User: The target is the bacterial large ribosomal subunit protein bL9.

Target sequence: MKVILLKDVKGLGKKDDVVNASDGYARNYLIPRGLGVEATESSIRQLKEKKRMEEEKKAREKKEAQDLAQRLNSTGVVIKVKAGNDKIFGSVTSKEIAEKLKEQHGIDVDKRKIMLEEPIKYLGTFYVDVWLYPEVTAKLKVVIEGE

Starting antibody Fv, heavy chain (HC) and light chain (LC), each numbered sequentially: VH: QVQLQQSDAELVKPGASVKISCKASGYIFINRAMHWVKQKPEQGLEWIGYINTYRGSTKYNEKFKGKATLTADKSSSTAYMQLNSLTSEDSAVYFCKMGQILYWGQGTTLTVSS VL: DIVMTQSQKFMSTSLGNRVSVTCKASQNVDYELAWFQQKPGQSPKTLIYSAELRASGVPDRFTGSGSGTDFTLTINNVQSEDLAEYFCQQSKSGTRTFGGGTKLEIK

Computed backbone of the complex, before any changes:
Amino acid sequence: MKVILLKDVKGLGKKDDVVNASDGYARNYLIPRGLGVEATESSIRQLKEKKRMEEEKKAREKKEAQDLAQRLNSTGVVIKVKAGNDKIFGSVTSKEIAEKLKEQHGIDVDKRKIMLEEPIKYLGTFYVDVWLYPEVTAKLKVVIEGE
Amino acid sequence: QVQLQQSDAELVKPGASVKISCKASGYIFINRAMHWVKQKPEQGLEWIGYINTYRGSTKYNEKFKGKATLTADKSSSTAYMQLNSLTSEDSAVYFCKMGQILYWGQGTTLTVSS
Amino acid sequence: DIVMTQSQKFMSTSLGNRVSVTCKASQNVDYELAWFQQKPGQSPKTLIYSAELRASGVPDRFTGSGSGTDFTLTINNVQSEDLAEYFCQQSKSGTRTFGGGTKLEIK
Repeated sequence: MKVILLKDVKGLGKKDDVVNASDGYARNYLIPRGLGVEATESSIRQLKEKKRMEEEKKAREKKEAQDLAQRLNSTGVVIKVKAGNDKIFGSVTSKEIAEKLKEQHGIDVDKRKIMLEEPIKYLGTFYVDVWLYPEVTAKLKVVIEGE
Repeated sequence: QVQLQQSDAELVKPGASVKISCKASGYIFINRAMHWVKQKPEQGLEWIGYINTYRGSTKYNEKFKGKATLTADKSSSTAYMQLNSLTSEDSAVYFCKMGQILYWGQGTTLTVSS
Repeated sequence: DIVMTQSQKFMSTSLGNRVSVTCKASQNVDYELAWFQQKPGQSPKTLIYSAELRASGVPDRFTGSGSGTDFTLTINNVQSEDLAEYFCQQSKSGTRTFGGGTKLEIK
């Protein structure tokens, strides 16, 4: 009997694999425990549709990330801080940049995806890479101004 | 495309100095620090330090203070590392690296031979 | 300095297998950990940054995990082109330090 696995099964296969199992093993162990379903024309078609929907979801997510990257590439954040000459008191980290993106543009970005080599310690204009999705990176303009 | 083009391999005598260059293109040079890394066969990778290409300030691994001097030329988008008082222990491949995680140069092999 | 330890200097595996390369920091580095791949005669290439984020162009069979002091690079479905040396690097402290490297061989 062919079985579509619903979960990883040690020694047999991984989730979504179509495997051969004895009728007894399938009917008395795999299926009753929710580890698999009989691989029928209908269940194979459902598996293919699930995978197609997953690929469509990934494509949609990538497109949304690309649109966000384009938006980020054409915008920026302004961070006002106390400074002496061109050196600021303290520093600006990825946390502050993420907060200003949310505050100024309503954009939620995980601070871990905002790539700084070190905290920013000077007034001026900086360009910071923002990872949005595999192979999708934005270049965010960060303007550090005196108060 | 980002590219870091390093100067050619060097063969030098002990006691000499050498200056390795790293020319950057495909990004705004002053927006990223330039890091330098030493690789010896069987001894792995050692971080030498970085230069802030905008301010000219540097940070060195303590092991390389006095050995390495990092400089940058904004007008040519080129970073430099000078190595002084060369010994056979300085024979290695040296890489420049844009930022802590981004791009590596092709490497410059330094051979110090008596 | 933060010492980065890769306890396995050599690892051997077969095509299609799953392999895990470990890296341990002597101090907490939070998520500030990168993984590099170096093929013979080439410059290192970034695979993973911030402990778990894949760099551009890196296949999804490479995954990073961990935080703090214990980190793992997992290579699923090992391919012949994965024959390389793998290094971790921390960037939490001012002095960046690398692990000693792990050479992956295919039987």

Nothing here is measured: all structures and outcomes come from prediction.

The first round is HC His35Asn in CDR-H1. The starting design has no reliable pose, so His35 has no known partner. What happens?

Advisor: Predicted affinity is about the same, and the pose stays uncertain. The starting design remains the running best.

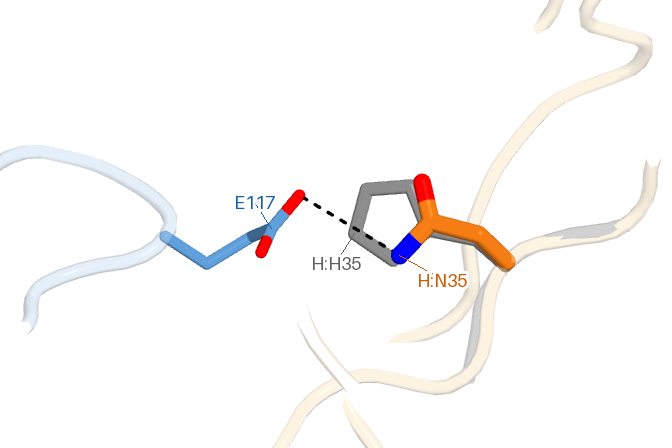
HC His35Asn near target Glu117, with the old binder laid onto the new pose; close-ups show old side chains in gray, new ones in orange and target residues in blue. Dashes in these pictures mark polar contacts in a single prediction; the text goes by what most predictions agree on, which may be fewer bonds.

User: Next is HC Arg32Lys with LC Tyr31Glu/Ser56Val, again without known contacts.

Advisor: The combination is predicted to weaken binding and is dropped. With no dependable pose on either side, contacts cannot explain why.

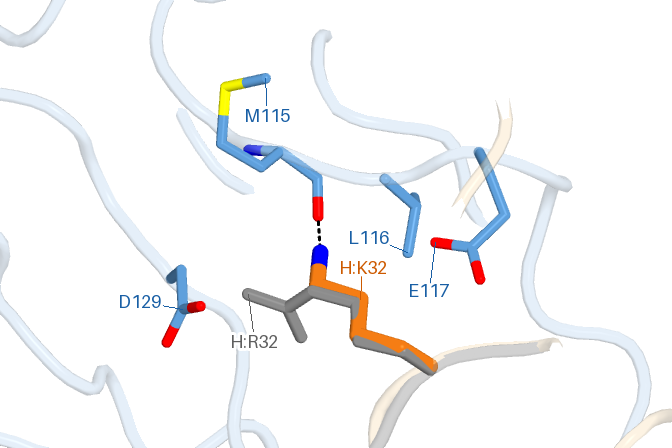
HC Arg32Lys with target Met115, Leu116, Glu117 and Asp129, the old binder laid onto the new pose.

User: What about HC Ala33Tyr, at another CDR-H1 position with no known partner?

Advisor: Predicted affinity is higher, making this the running best. A pose emerges in which Tyr33 lies against target Glu117. The ring probably supplies a contact surface that alanine is too short to offer.

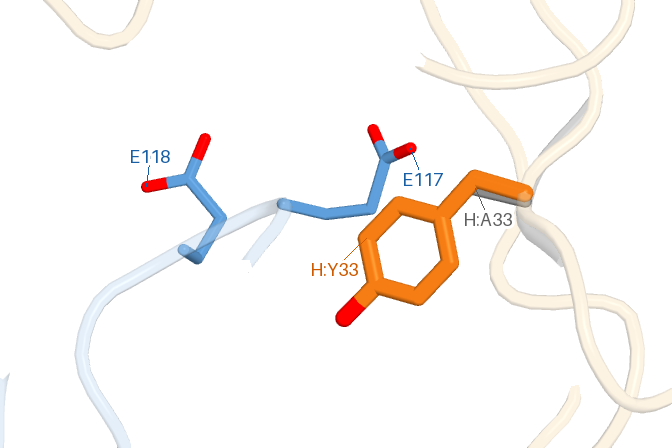
HC Ala33Tyr with target Glu117 and Glu118, the old binder laid onto the new pose.

User: Now HC Arg32Lys with LC Tyr49Asn/Arg96Leu. HC Arg32 forms a salt bridge with target Asp129, and LC framework Tyr49 rests on Met115 and Trp131. In CDR-L3, Arg96 pairs with Glu118 and hydrogen-bonds to the Glu117 backbone.

Advisor: The modelled interaction gets much weaker, so none is kept. The pose becomes unreliable. Removing Arg96's charge beside two glutamates is a plausible cause, but the edits are not separated.

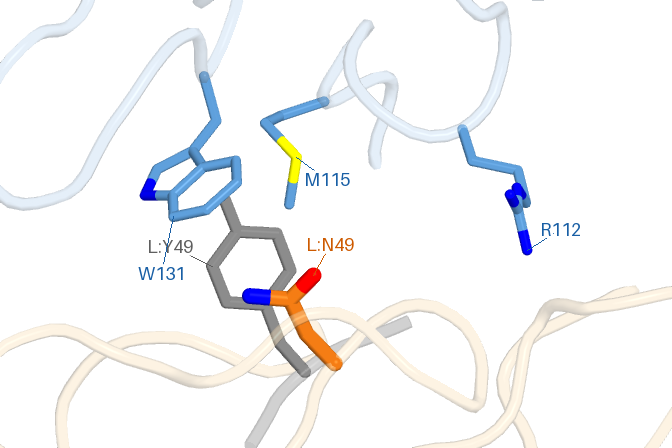
LC Tyr49Asn with target Arg112, Met115 and Trp131.

User: And HC Tyr33Asp, replacing the ring that touches target Glu117?

Advisor: Predicted affinity is far lower, and Tyr33 stays. No convincing pose remains. Aspartate likely both forfeits the packing and brings negative charge to an acidic loop.

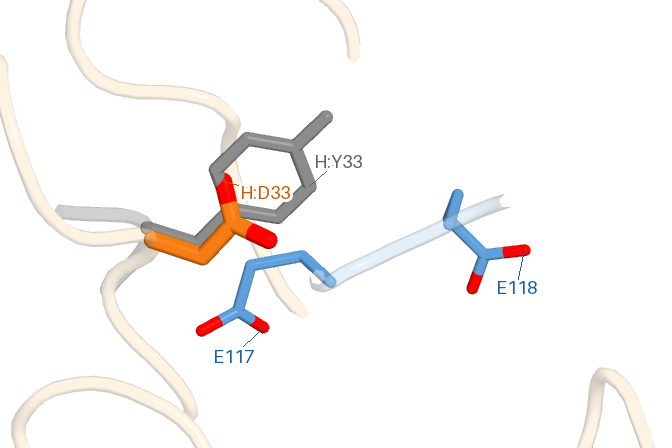
HC Tyr33Asp with target Glu117 and Glu118, the variant laid onto the earlier pose.

User: Then comes HC Tyr33Trp with LC Tyr31Trp/Arg96Glu. HC Tyr33 contacts target Glu117, LC Tyr31 in CDR-L1 meets Lys111 and Arg112, and LC Arg96 holds Glu117 and Glu118.

Advisor: This is predicted to destabilize the complex severely and is discarded. The pose is again uncertain. Glu96 could repel the target glutamates, although the bulkier rings may also contribute.

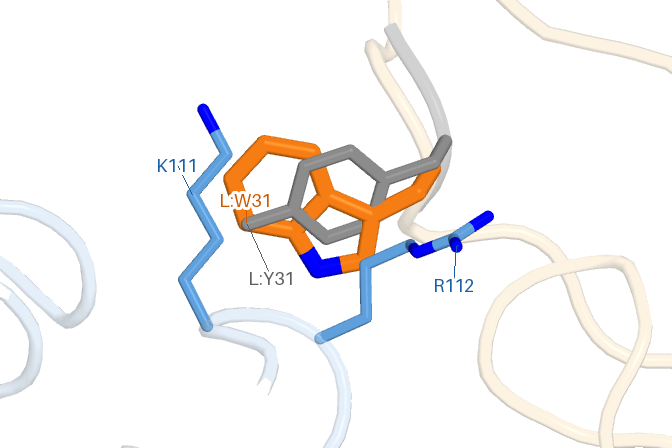
LC Tyr31Trp with target Lys111 and Arg112, the variant laid onto the earlier pose.

User: HC Ile28, in CDR-H1, has no consistent target contact. What does Ile28Ser do?

Advisor: It is predicted to strengthen binding and joins the running best. Ser28 has no stable partner either. Elsewhere, LC Asp60 gains a salt bridge to target Lys58, while LC Leu15 leaves Lys10. Any benefit seems indirect, and local contacts do not explain it.

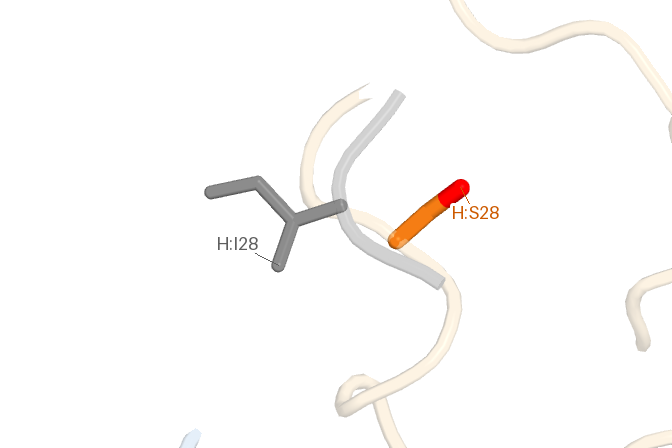
HC Ile28Ser, with no target residue close enough to draw.

User: How about HC Ile101Leu in CDR-H3, where isoleucine only grazes target Asp129?

Advisor: Predicted affinity hardly moves, so Ile101 stays. Leucine is just as marginal a contact. HC Asn31 gains a hydrogen bond to the target Thr125 backbone, while HC Gln100 loses Met115 and Leu116, changes that may offset each other.

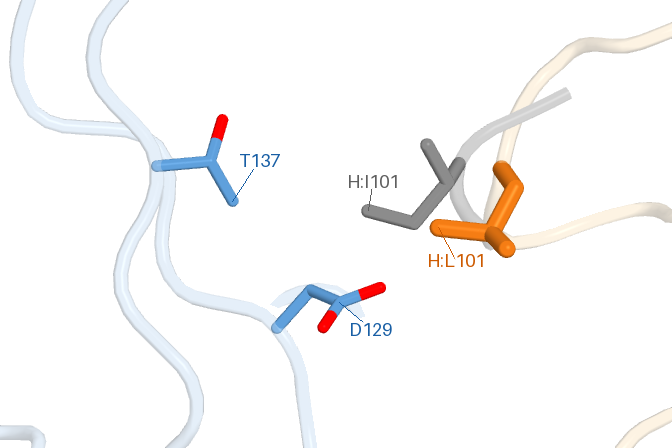
HC Ile101Leu with target Asp129 and Thr137.

User: Next, HC Asn31Phe/Tyr33Phe with LC Leu53Tyr. HC Asn31 has no regular partner, and Tyr33 now lies against target Glu117 and Glu118. LC Leu53, in CDR-L2, contacts Lys113 and Trp131.

Advisor: The modelled interaction gets weaker, and the running best stands. HC Phe31 reaches target Tyr127, but Phe33 keeps only Glu117. LC Tyr53 hydrogen-bonds to Asp110 and touches Arg112 and Lys113, leaving Trp131. Among other shifts, the LC Gly57 bond to target Glu135 and the LC Asp60 bridge to Lys58 disappear. The losses may outweigh the gains, though no single edit can be blamed.

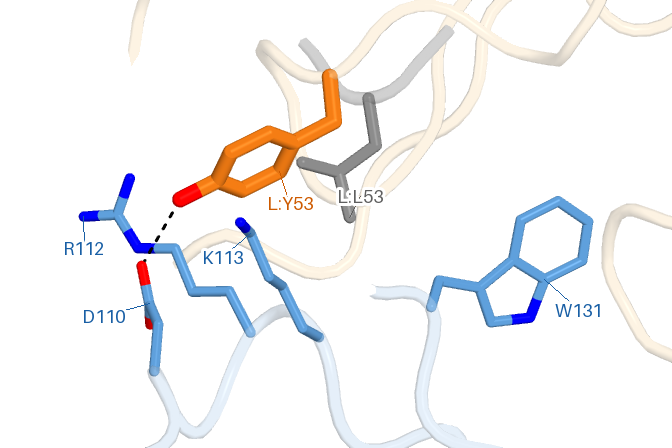
LC Leu53Tyr with target Asp110, Arg112, Lys113 and Trp131.

User: What of HC Asn52Trp/Gly99Asn with LC Tyr49Glu? HC Asn52 in CDR-H2 lacks a lasting contact, and Gly99 in CDR-H3 brushes target Glu117. LC Tyr49 rests on Met115 and Trp131, also hydrogen-bonding to the latter.

Advisor: Together they are predicted to stabilize the complex, and all enter the running best. HC Trp52 settles against target Tyr122 and Phe126, and Asn99 against Glu117. LC Glu49 retains only Met115. HC Gln100 loses Leu116 and Glu117, and LC Ser50 its bond to the Arg112 backbone. The new aromatic packing may outweigh these losses, but its share is not isolated.

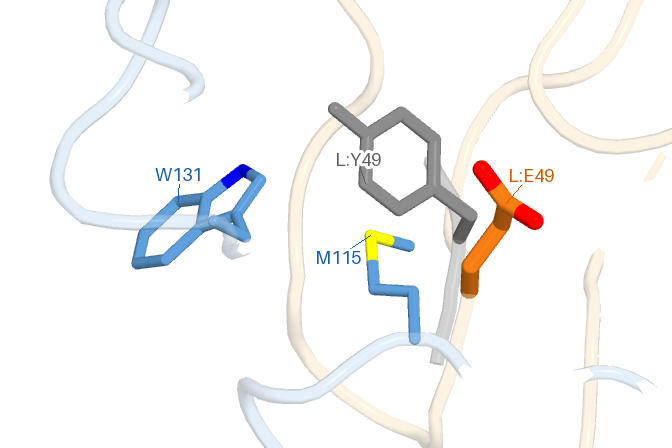
LC Tyr49Glu with target Met115 and Trp131.

User: HC Arg55, in CDR-H2, bridges to target Asp86 and leans on Tyr122. What happens with Arg55Tyr?

Advisor: Predicted affinity is lower, so arginine stays. Tyrosine preserves the Tyr122 contact but cannot form the salt bridge, suggesting that the charge matters here.

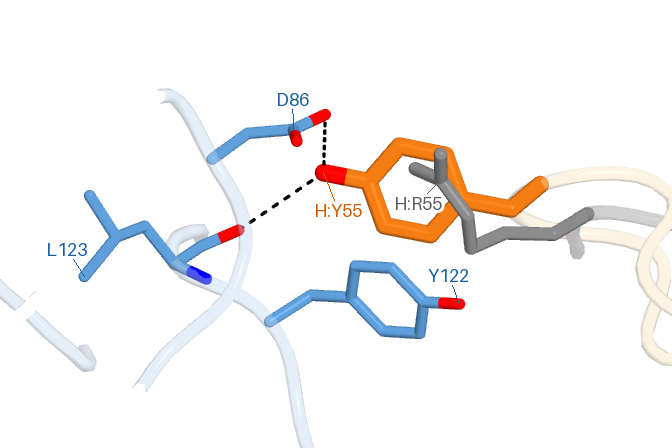
HC Arg55Tyr with target Asp86, Tyr122 and Leu123.

User: And next door, HC Tyr54Gln, where the ring lies on target Phe126?

Advisor: The modelled interaction is much the same, and Tyr54 is retained. Glutamine only skims Thr125 and Phe126, so this ring appears dispensable, perhaps because HC Trp52 also covers Phe126.

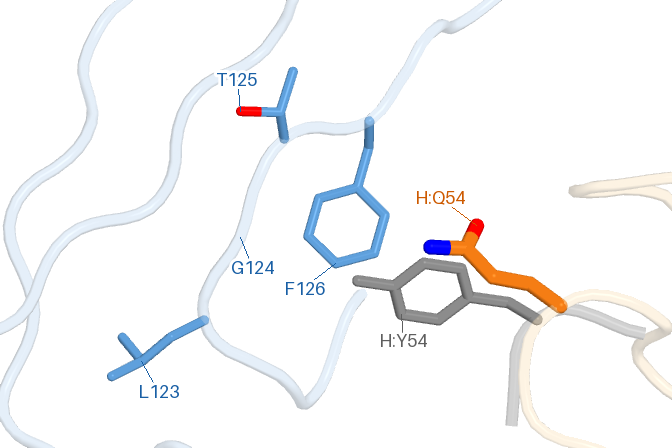
HC Tyr54Gln with target Leu123, Gly124, Thr125 and Phe126.

User: HC Ile101Leu comes up again, now with isoleucine making no persistent contact.

Advisor: Predicted binding is essentially unchanged, as is the running best. Leucine does not engage the target either, which fits a peripheral position.

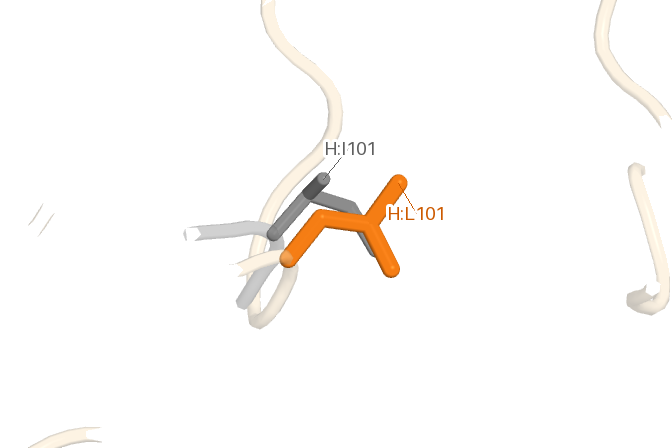
HC Ile101Leu, with no target residue near enough to show.

User: What about HC Asn31Asp? The asparagine lightly touches target Phe126 and Tyr127.

Advisor: Predicted affinity stays level, and the edit is not adopted. Aspartate makes the same faint contacts, apparently finding no partner for its charge.

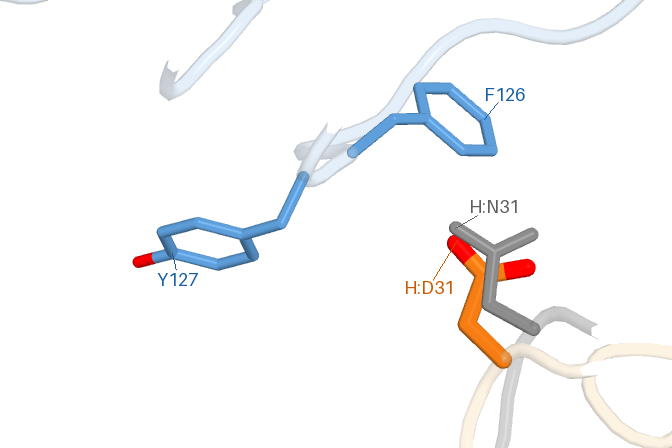
HC Asn31Asp with target Phe126 and Tyr127.

User: Now HC Tyr50His with LC Ser50Tyr/Arg54Ile. HC Tyr50, in CDR-H2, touches and hydrogen-bonds to target Glu118. In CDR-L2, Ser50 grazes Arg112, while Arg54 contacts Pro134 and bonds through its backbone to Trp131.

Advisor: There is little change in predicted affinity, so the running best holds. HC His50 and LC Ile54 reproduce the old contacts, as might be expected from another polar ring and a backbone-mediated bond. LC Tyr50 adds packing on target Met115 and a hydrogen bond to the Leu116 backbone, without a net gain for the set.

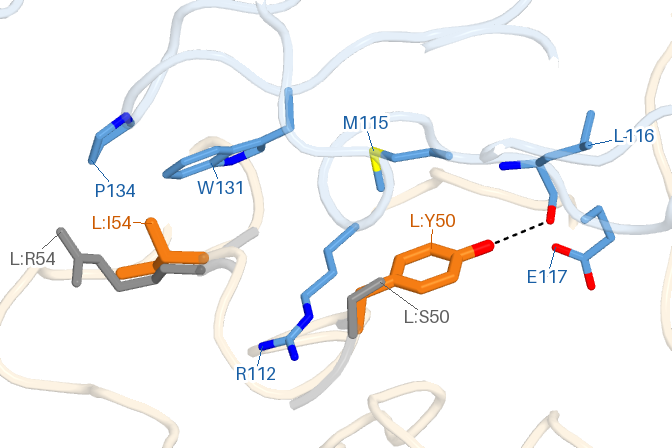
LC Arg54Ile/Ser50Tyr with target Arg112, Met115, Leu116, Glu117, Trp131 and Pro134.

User: What does HC Arg32Lys do alone? Arginine pairs with target Asp129 but also sits near the positive Lys139.

Advisor: The complex is predicted to be about as stable, and Arg32 stays. Lysine holds no steady contact, while HC Gln100 gains a hydrogen bond to Asp129 and leaves Met115. That bond and reduced repulsion may compensate for the missing bridge. This hints that the other edits drove the earlier Arg32Lys losses, though the background differs.

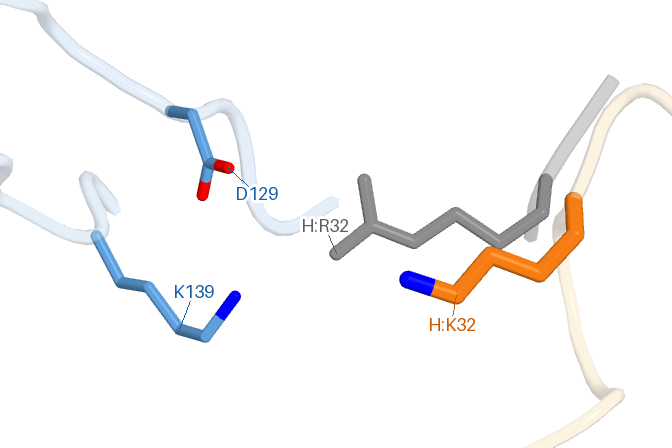
HC Arg32Lys with target Asp129 and Lys139.

User: Which design is best overall, and what does this target want?

Advisor: It carries HC Ile28Ser/Ala33Tyr/Asn52Trp/Gly99Asn and LC Tyr49Glu. Its predicted affinity is far higher than the start's, with moderate confidence in the interface.

Final sequence: VH: QVQLQQSDAELVKPGASVKISCKASGYSFINRYMHWVKQKPEQGLEWIGYIWTYRGSTKYNEKFKGKATLTADKSSSTAYMQLNSLTSEDSAVYFCKMNQILYWGQGTTLTVSS VL: DIVMTQSQKFMSTSLGNRVSVTCKASQNVDYELAWFQQKPGQSPKTLIESAELRASGVPDRFTGSGSGTDFTLTINNVQSEDLAEYFCQQSKSGTRTFGGGTKLEIK

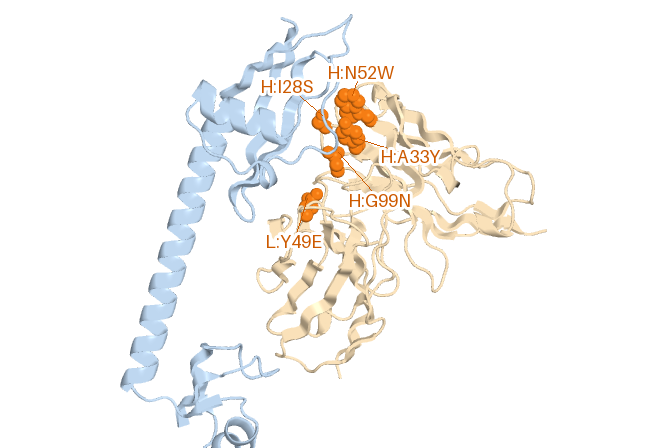
The whole final complex, target pale blue and binder pale orange, with side chains that differ from the start as orange spheres.

The predictions favor surrounding target Glu117 and Glu118 with tyrosine at HC 33, hydrogen-bond donors at HC 35 and 50, and arginine at LC 96. They also favor arginine at HC 55 for Asp86 and, less certainly, tryptophan at HC 52 against Tyr122 and Phe126.

On the light chain, the model places hydrophobic Leu53 against target Met115 and Trp131, and acidic Glu52 and Asp60 opposite Arg112 and Lys58, though none is tested alone. Serine is preferred to isoleucine at HC 28 for unclear reasons, while HC 31, 32, 54 and 101 tolerate the single edits tried.

The predictions argue against putting negative charge beside the two target glutamates, giving up the Asp86 salt bridge and, on evidence from combined edits only, replacing LC Arg96.